# Fitting a minibinder to a FixJ family response regulator

The starting design is a 78-residue minibinder that lays its first and third helices against a FixJ family two-component response regulator from Povalibacter. The target sequence may represent a single domain.

Target: MADRGRIVIVEDDPGLNQAVLRLLQAAGFEAVGFDTATAALADQSARKTACLVVDVHLADMTGYEFLHRLSLAGPLPPVIIVTAHDNASSRRQAQSIGAAEYLTKPFPGRLLVDAVKRIVTESSAKS

Starting binder: QPRKLTPEEKKIYNKYMDAALDEAEKIIKSNLTPKEKAEAVRKLIKELAKKVQPFGPEYYDYAIAMLQGFLELIKEEQ

In silico complex, binder last:
């Protein structure tokens, strides 16, 4: 219940992690950032989130491997994929996991906030 | 083609970003009018742009794009 508006960010670049975290907090969301996929997997909050923001390139594994491991424990929450390296393979993987949004770096902060708002609103309306 | 920053450059870049994000959050939470907040954020963007320009266009564009997100939040208050 407390996590219905919480957003989880998994991003190993500390500057981007902080920028996304602070922007979402300023937009009124509870948000938490993890700098490794391993930390996010251990904390379980990634499964109980209203929206996951996941970088494809993480230091310890790919964002897609992270999502695969997370999916073994239950259905994924809505996912926003973030990538510096847009290509057909990455887009197919995002489609395969049913990602709600796919953002190419650098992206406007407004696009991220709007995507999160839409995803959180759609999740609430369908319950 | 993005320039790879040295560890020292990355620390400085992140310090500038953190300071700008701190200031933007303070502006958003302040008792200023939306017009005053927007002017303050625009000034902050100009100041940040000067500091991050030496890191190259990808880092410059990223920094500006993130701070512009705060400007859009202010526009929603109107």

On binder helix 1, L21 rests against target A19 and R22, while D22 and E25 form salt bridges with that arginine. On helix 3, Y62, M66, F70 and L73 cover a largely nonpolar surface, and A65 makes a backbone-to-backbone hydrogen bond with target G109. Farther along, binder E72 and E76 meet charged target residues.

All structures and binding effects here come from computation, and none is measured. Each round mutates the reference, meaning the best design so far. Residues belong to the binder unless marked as the target's.

## Around the target's G15 to A27 helix

Round 1. M17, on helix 1, has no stable contact with the target. What does M17F do?

Prediction: The rank is about the same, and the mutation is dropped. The ring reaches target G15 and A19, but this added contact brings no evident benefit.

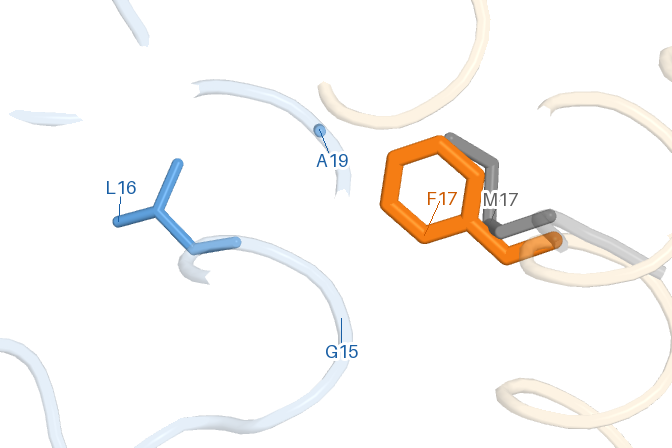
M17F near target G15, L16 and A19, with the old side chain gray, the new one orange and target residues blue. Here and below, any dashes link polar atoms that lie close in one sampled model; the text goes by what most predictions agree on, which may be fewer bonds.

Round 2. D22 forms a salt bridge with target R22. How does D22Q fare?

Prediction: It is computed to be unfavorable, so D22 stays. The mutant cannot be placed reliably on the target. A neutral amide cannot pair charges with arginine, which probably accounts for the loss.

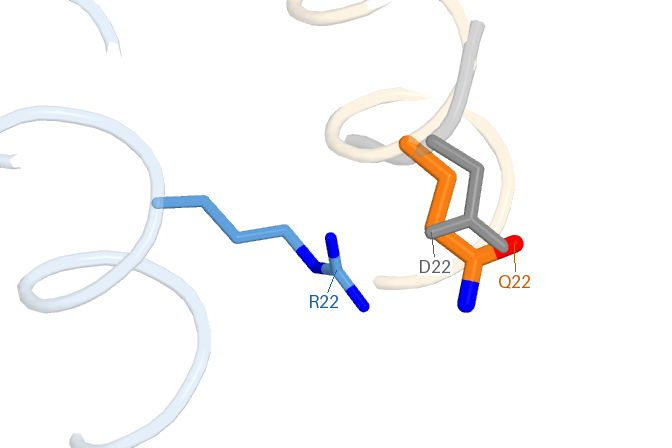
D22Q beside target R22.

Round 3. N14, on helix 1, grazes target P14 and G15, while L73, on helix 3, lies against target A26 and A27. What follows from N14H/L73A?

Prediction: The pair ranks lower and is discarded. Its binding geometry is uncertain. Alanine may leave a nonpolar patch uncovered, but the histidine could also be responsible.

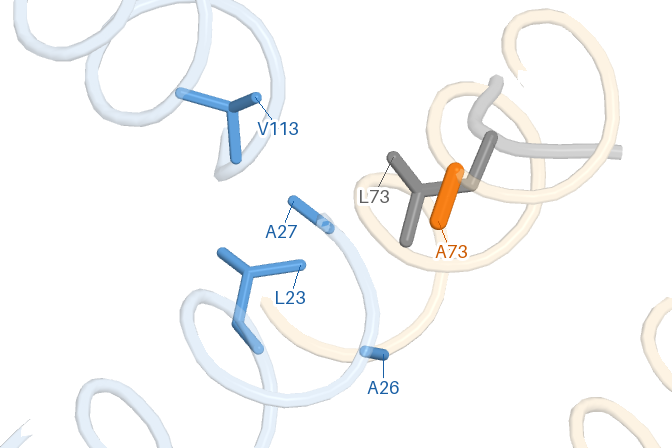
L73A with target L23, A26, A27 and V113.

## The middle of the interface

Round 4. Y62, on helix 3, sits against target L16 and P106. What is the effect of Y62Q?

Prediction: Predicted affinity is far higher, and this becomes the reference. Glutamine keeps both contacts, adds target F107 and hydrogen-bonds to its backbone. Nearby, D61 now meets target P106, and M66 reaches target L16 and V20. The slimmer, flexible amide plausibly satisfies an exposed backbone group in the target loop while letting helix 3 settle closer.

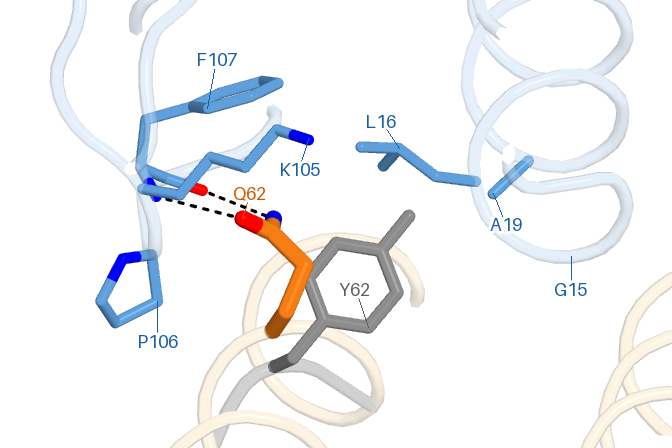
Y62Q among target G15, L16, A19, K105, P106 and F107.

Round 5. D18, on helix 1, only brushes target Q18. Does D18G matter?

Prediction: The rank hardly moves, and D18 is retained. Glycine sits just within reach of target Q18 and R22, and M66 loses contact with target G109. The aspartate appears to contribute little.

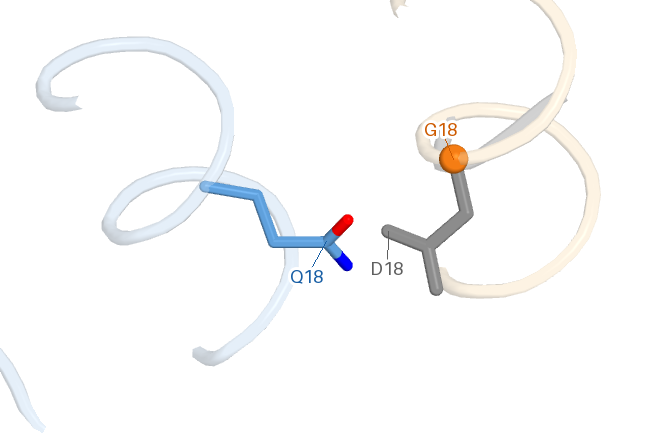
D18G next to target Q18.

Round 6. D22 still pairs with target R22. How does D22W compare?

Prediction: This is a predicted loss, leaving the reference unchanged. Tryptophan finds no lasting contact, although aromatic rings can stack on arginine. Since glutamine also ranks lower here, the negative charge is probably what counts.

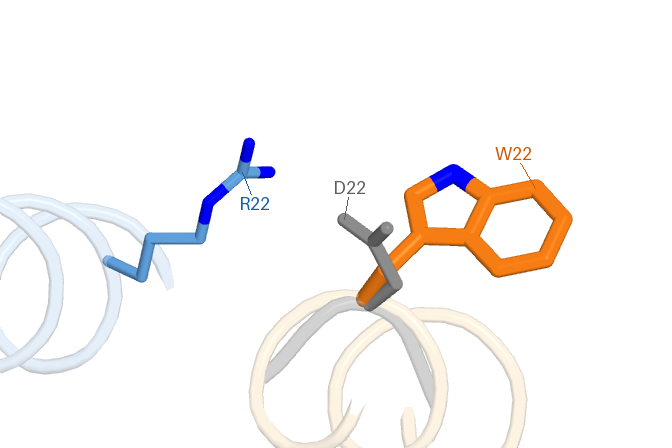
D22W beside target R22.

Round 7. G69, on helix 3, lies in light contact with target L23, G109 and R110. What happens with G69I?

Prediction: The design ranks far lower and is set aside. No dependable bound arrangement emerges. A likely reason is that glycine allows a close approach that a branched side chain obstructs.

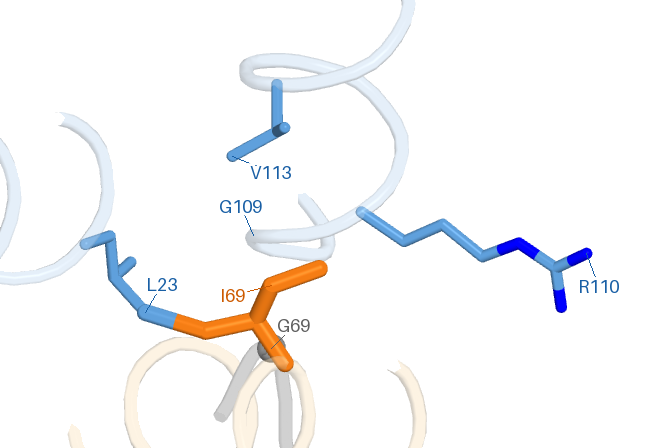
G69I facing target L23, G109, R110 and V113.

## The rims and the target loops

Round 8. In the reference, N14 rests on target P14 and hydrogen-bonds to the backbone of target G15, while D61 touches target P106. What does N14D/D61S bring?

Prediction: Predicted affinity is essentially level, so neither mutation is kept. D14 preserves the hydrogen bond, and S61 still touches target P106. Target D13 gains a salt bridge with binder K10 but also has the like-charged binder D14 nearby, and these effects may cancel.

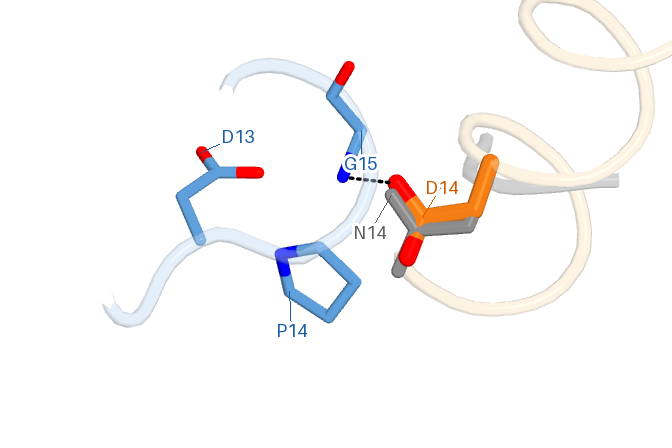
N14D near target D13, P14 and G15.

Round 9. On helix 3, F70 covers target R22, L23 and A26, and E76 pairs with target K117 while lying near the like-charged target D114. Where does F70L/E76R rank?

Prediction: It is computed to be strongly unfavorable and is not carried forward. The binder's placement becomes uncertain. Leucine may cover the target helix less well than the ring, and arginine may be repelled by target K117, but the two effects cannot be separated.

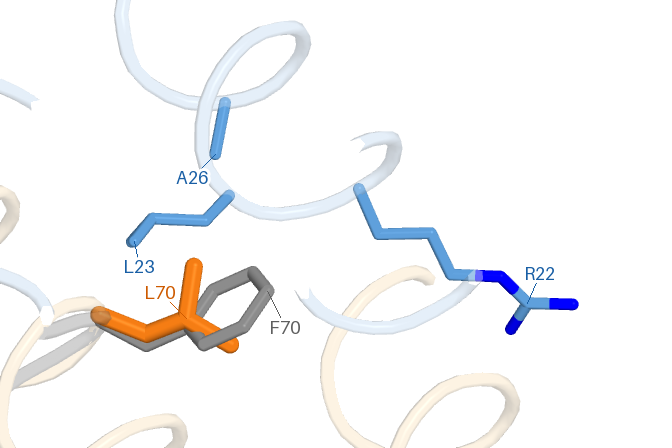
F70L against target R22, L23 and A26.

Round 10. E58, on helix 3, makes no consistent contact with the target. What comes of E58F?

Prediction: A predicted gain makes this the new reference. The ring lies against target A84, K105 and P106. It probably extends the interface by burying nonpolar loop surface, which can include the hydrocarbon stem of lysine.

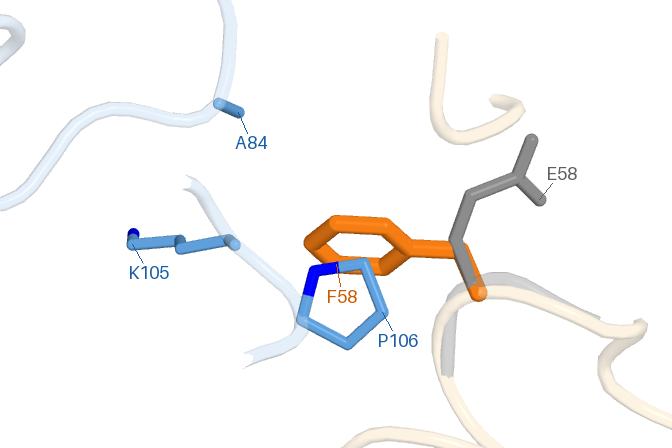
E58F with target A84, K105 and P106.

Round 11. A65 shares a backbone hydrogen bond with target G109, and M66 contacts target L16, A19, V20, L23, F107 and G109. How does A65G/M66I fare?

Prediction: The pair ranks higher, and both mutations enter the reference. G65 keeps the hydrogen bond, while I66 packs only against target A19. Elsewhere, N14 loses its hydrogen bond to target G15, L21 its contact with target Q18, and F70 its contact with target R22. These losses do not explain the gain, and neither mutation can be credited alone.

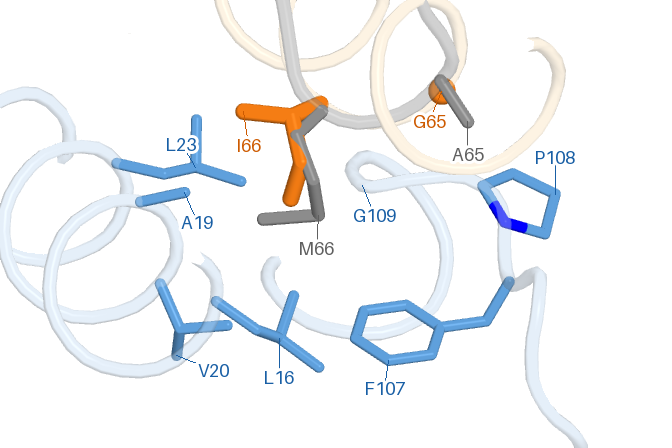
A65G/M66I among target L16, A19, V20, L23, F107, P108 and G109.

Round 12. P2, in a loop at the binder's N terminus, skims target A84 and H85. What does P2I change?

Prediction: The computed effect is about neutral, and proline stays. Isoleucine touches the same residues just as lightly, so the position seems peripheral.

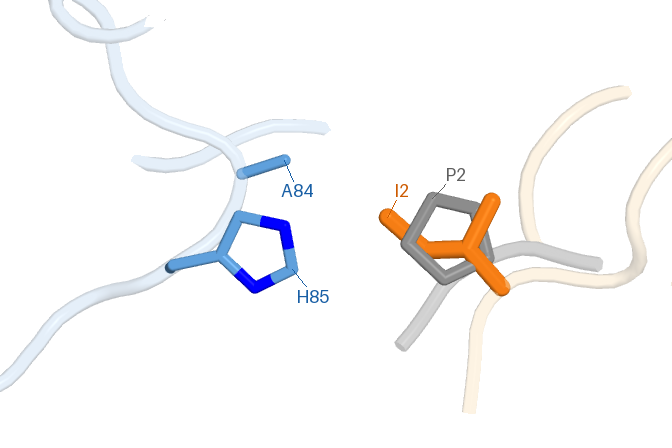
P2I near target A84 and H85.

## Along binder helices 3 and 1

Round 13. G69 still lightly touches target L23, G109 and R110, now in a helix carrying F58, G65 and I66. What does G69I do in this setting?

Prediction: Predicted affinity is again far lower, so glycine remains. This time isoleucine is modelled against target L23, R110 and V113, while F70 loses target L23 and E76 no longer lies near target D114. The added bulk probably wedges the helix out of its preferred position, despite making contacts of its own.

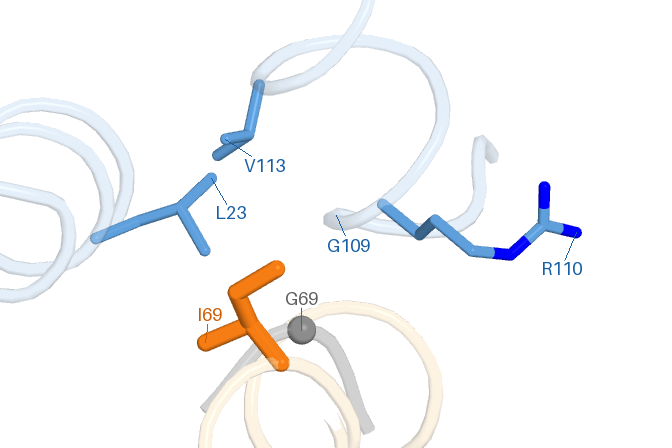
G69I with target L23, G109, R110 and V113.

Round 14. K15, on helix 1, has no regular partner on the target. How does K15Q rank?

Prediction: It ranks alongside the reference and is not adopted. Glutamine finds no partner either, which likely explains why removing the charge matters little.

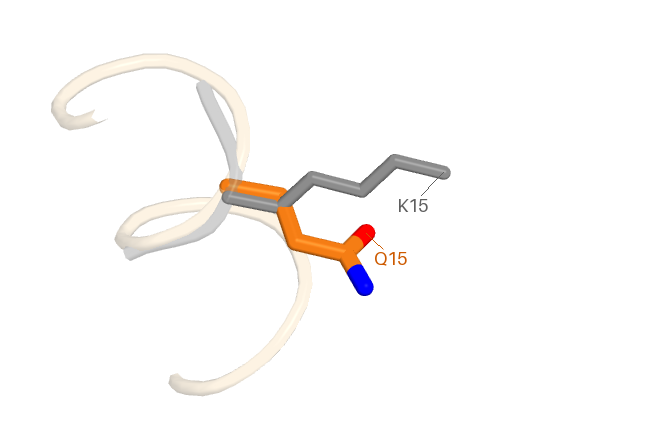
K15Q, with no target residue close enough to draw.

Round 15. M17 now makes glancing contact with target A19. What is the effect of M17F on this reference?

Prediction: Once more there is no clear change in rank, and methionine is kept. The ring meets target G15 and A19 as in round 1, perhaps too superficially to add much.

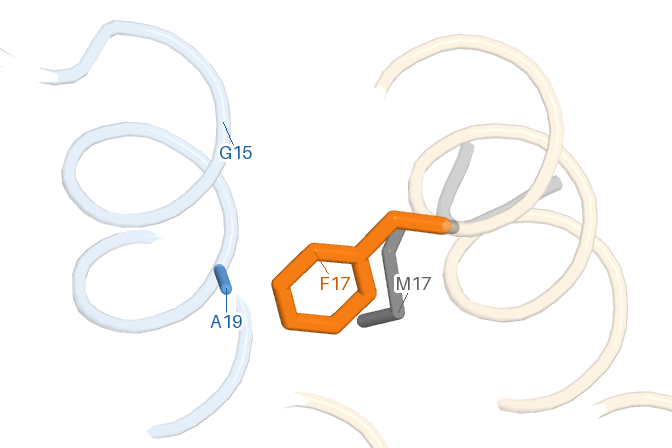
M17F beside target G15 and A19.

Round 16. E72, on helix 3, leans on target R110. What results from E72S?

Prediction: Predicted affinity holds roughly steady, and the reference stands. Serine still touches target R110, and L73 gains target V113. E76 loses both its salt bridge to target K117 and its proximity to target D114, so the changes may offset one another.

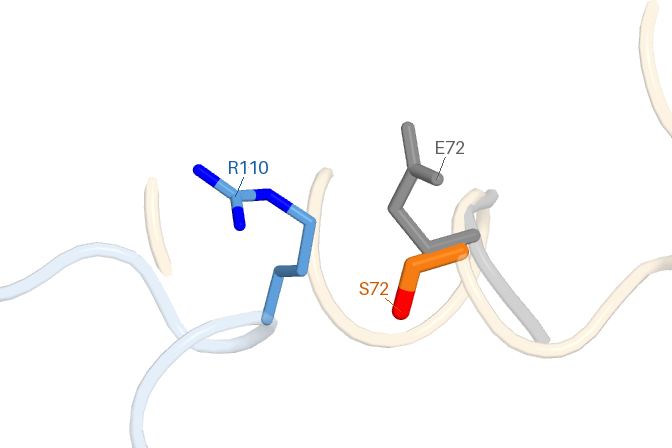
E72S next to target R110.

Round 17. E77, at the end of helix 3, does not steadily engage the target. Does E77Q make a difference?

Prediction: It is computed to be about neutral and is left out. Glutamine is equally unengaged, suggesting that this charge plays little part at the interface.

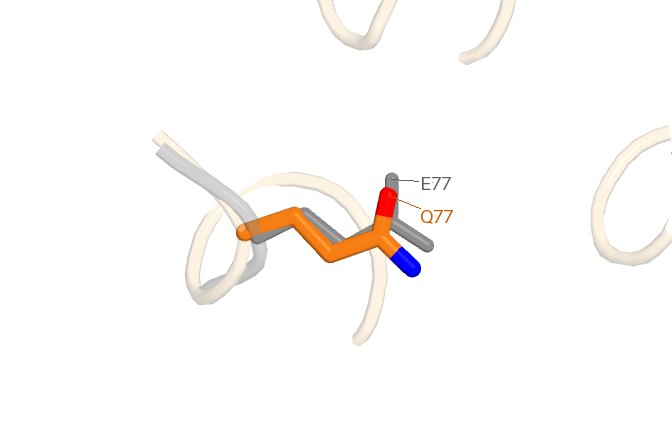
E77Q, with no target residue near enough to show.

## The whole interface

The best design overall is the reference from round 11, carrying E58F/Y62Q/A65G/M66I. It ranks far higher than the start, and its interface is predicted with confidence.

Final binder: QPRKLTPEEKKIYNKYMDAALDEAEKIIKSNLTPKEKAEAVRKLIKELAKKVQPFGPFYYDQAIGILQGFLELIKEEQ

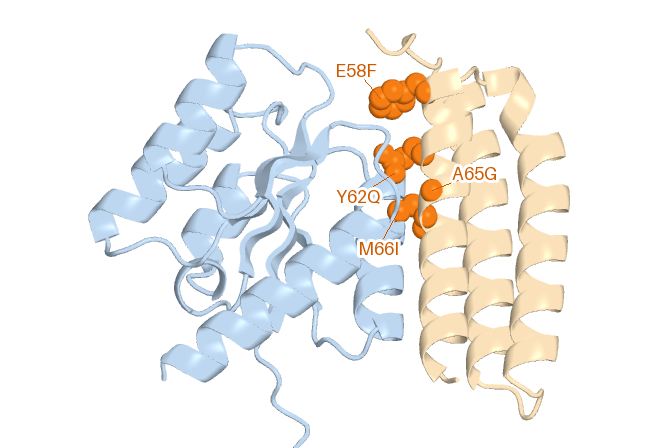
The final complex, with the target pale blue, the binder pale orange and side chains that differ from the start as orange spheres.

The predictions favor a helix 3 that lies close along target K105 to G109. Glutamine at binder position 62 gives the largest predicted gain, apparently by bonding to the backbone of target F107, and phenylalanine at 58 adds nonpolar cover over the neighboring loops. G65 and I66 are favored as a pair, with the backbone hydrogen bond to target G109 intact.

Against the target helix, the predictions favor an acidic residue at binder position 22, which joins E25 in pairing with target R22. L21, F70 and L73 supply nonpolar packing around target A19, L23, A26 and A27. Keeping F70 and L73 is prudent, although each is changed only alongside another mutation.

The changes to avoid are bulk at binder position 69 and loss of the charge at 22. The substitutions tried at 2, 15, 17, 18, 72 and 77 make little predicted difference, even where they add contact with the target.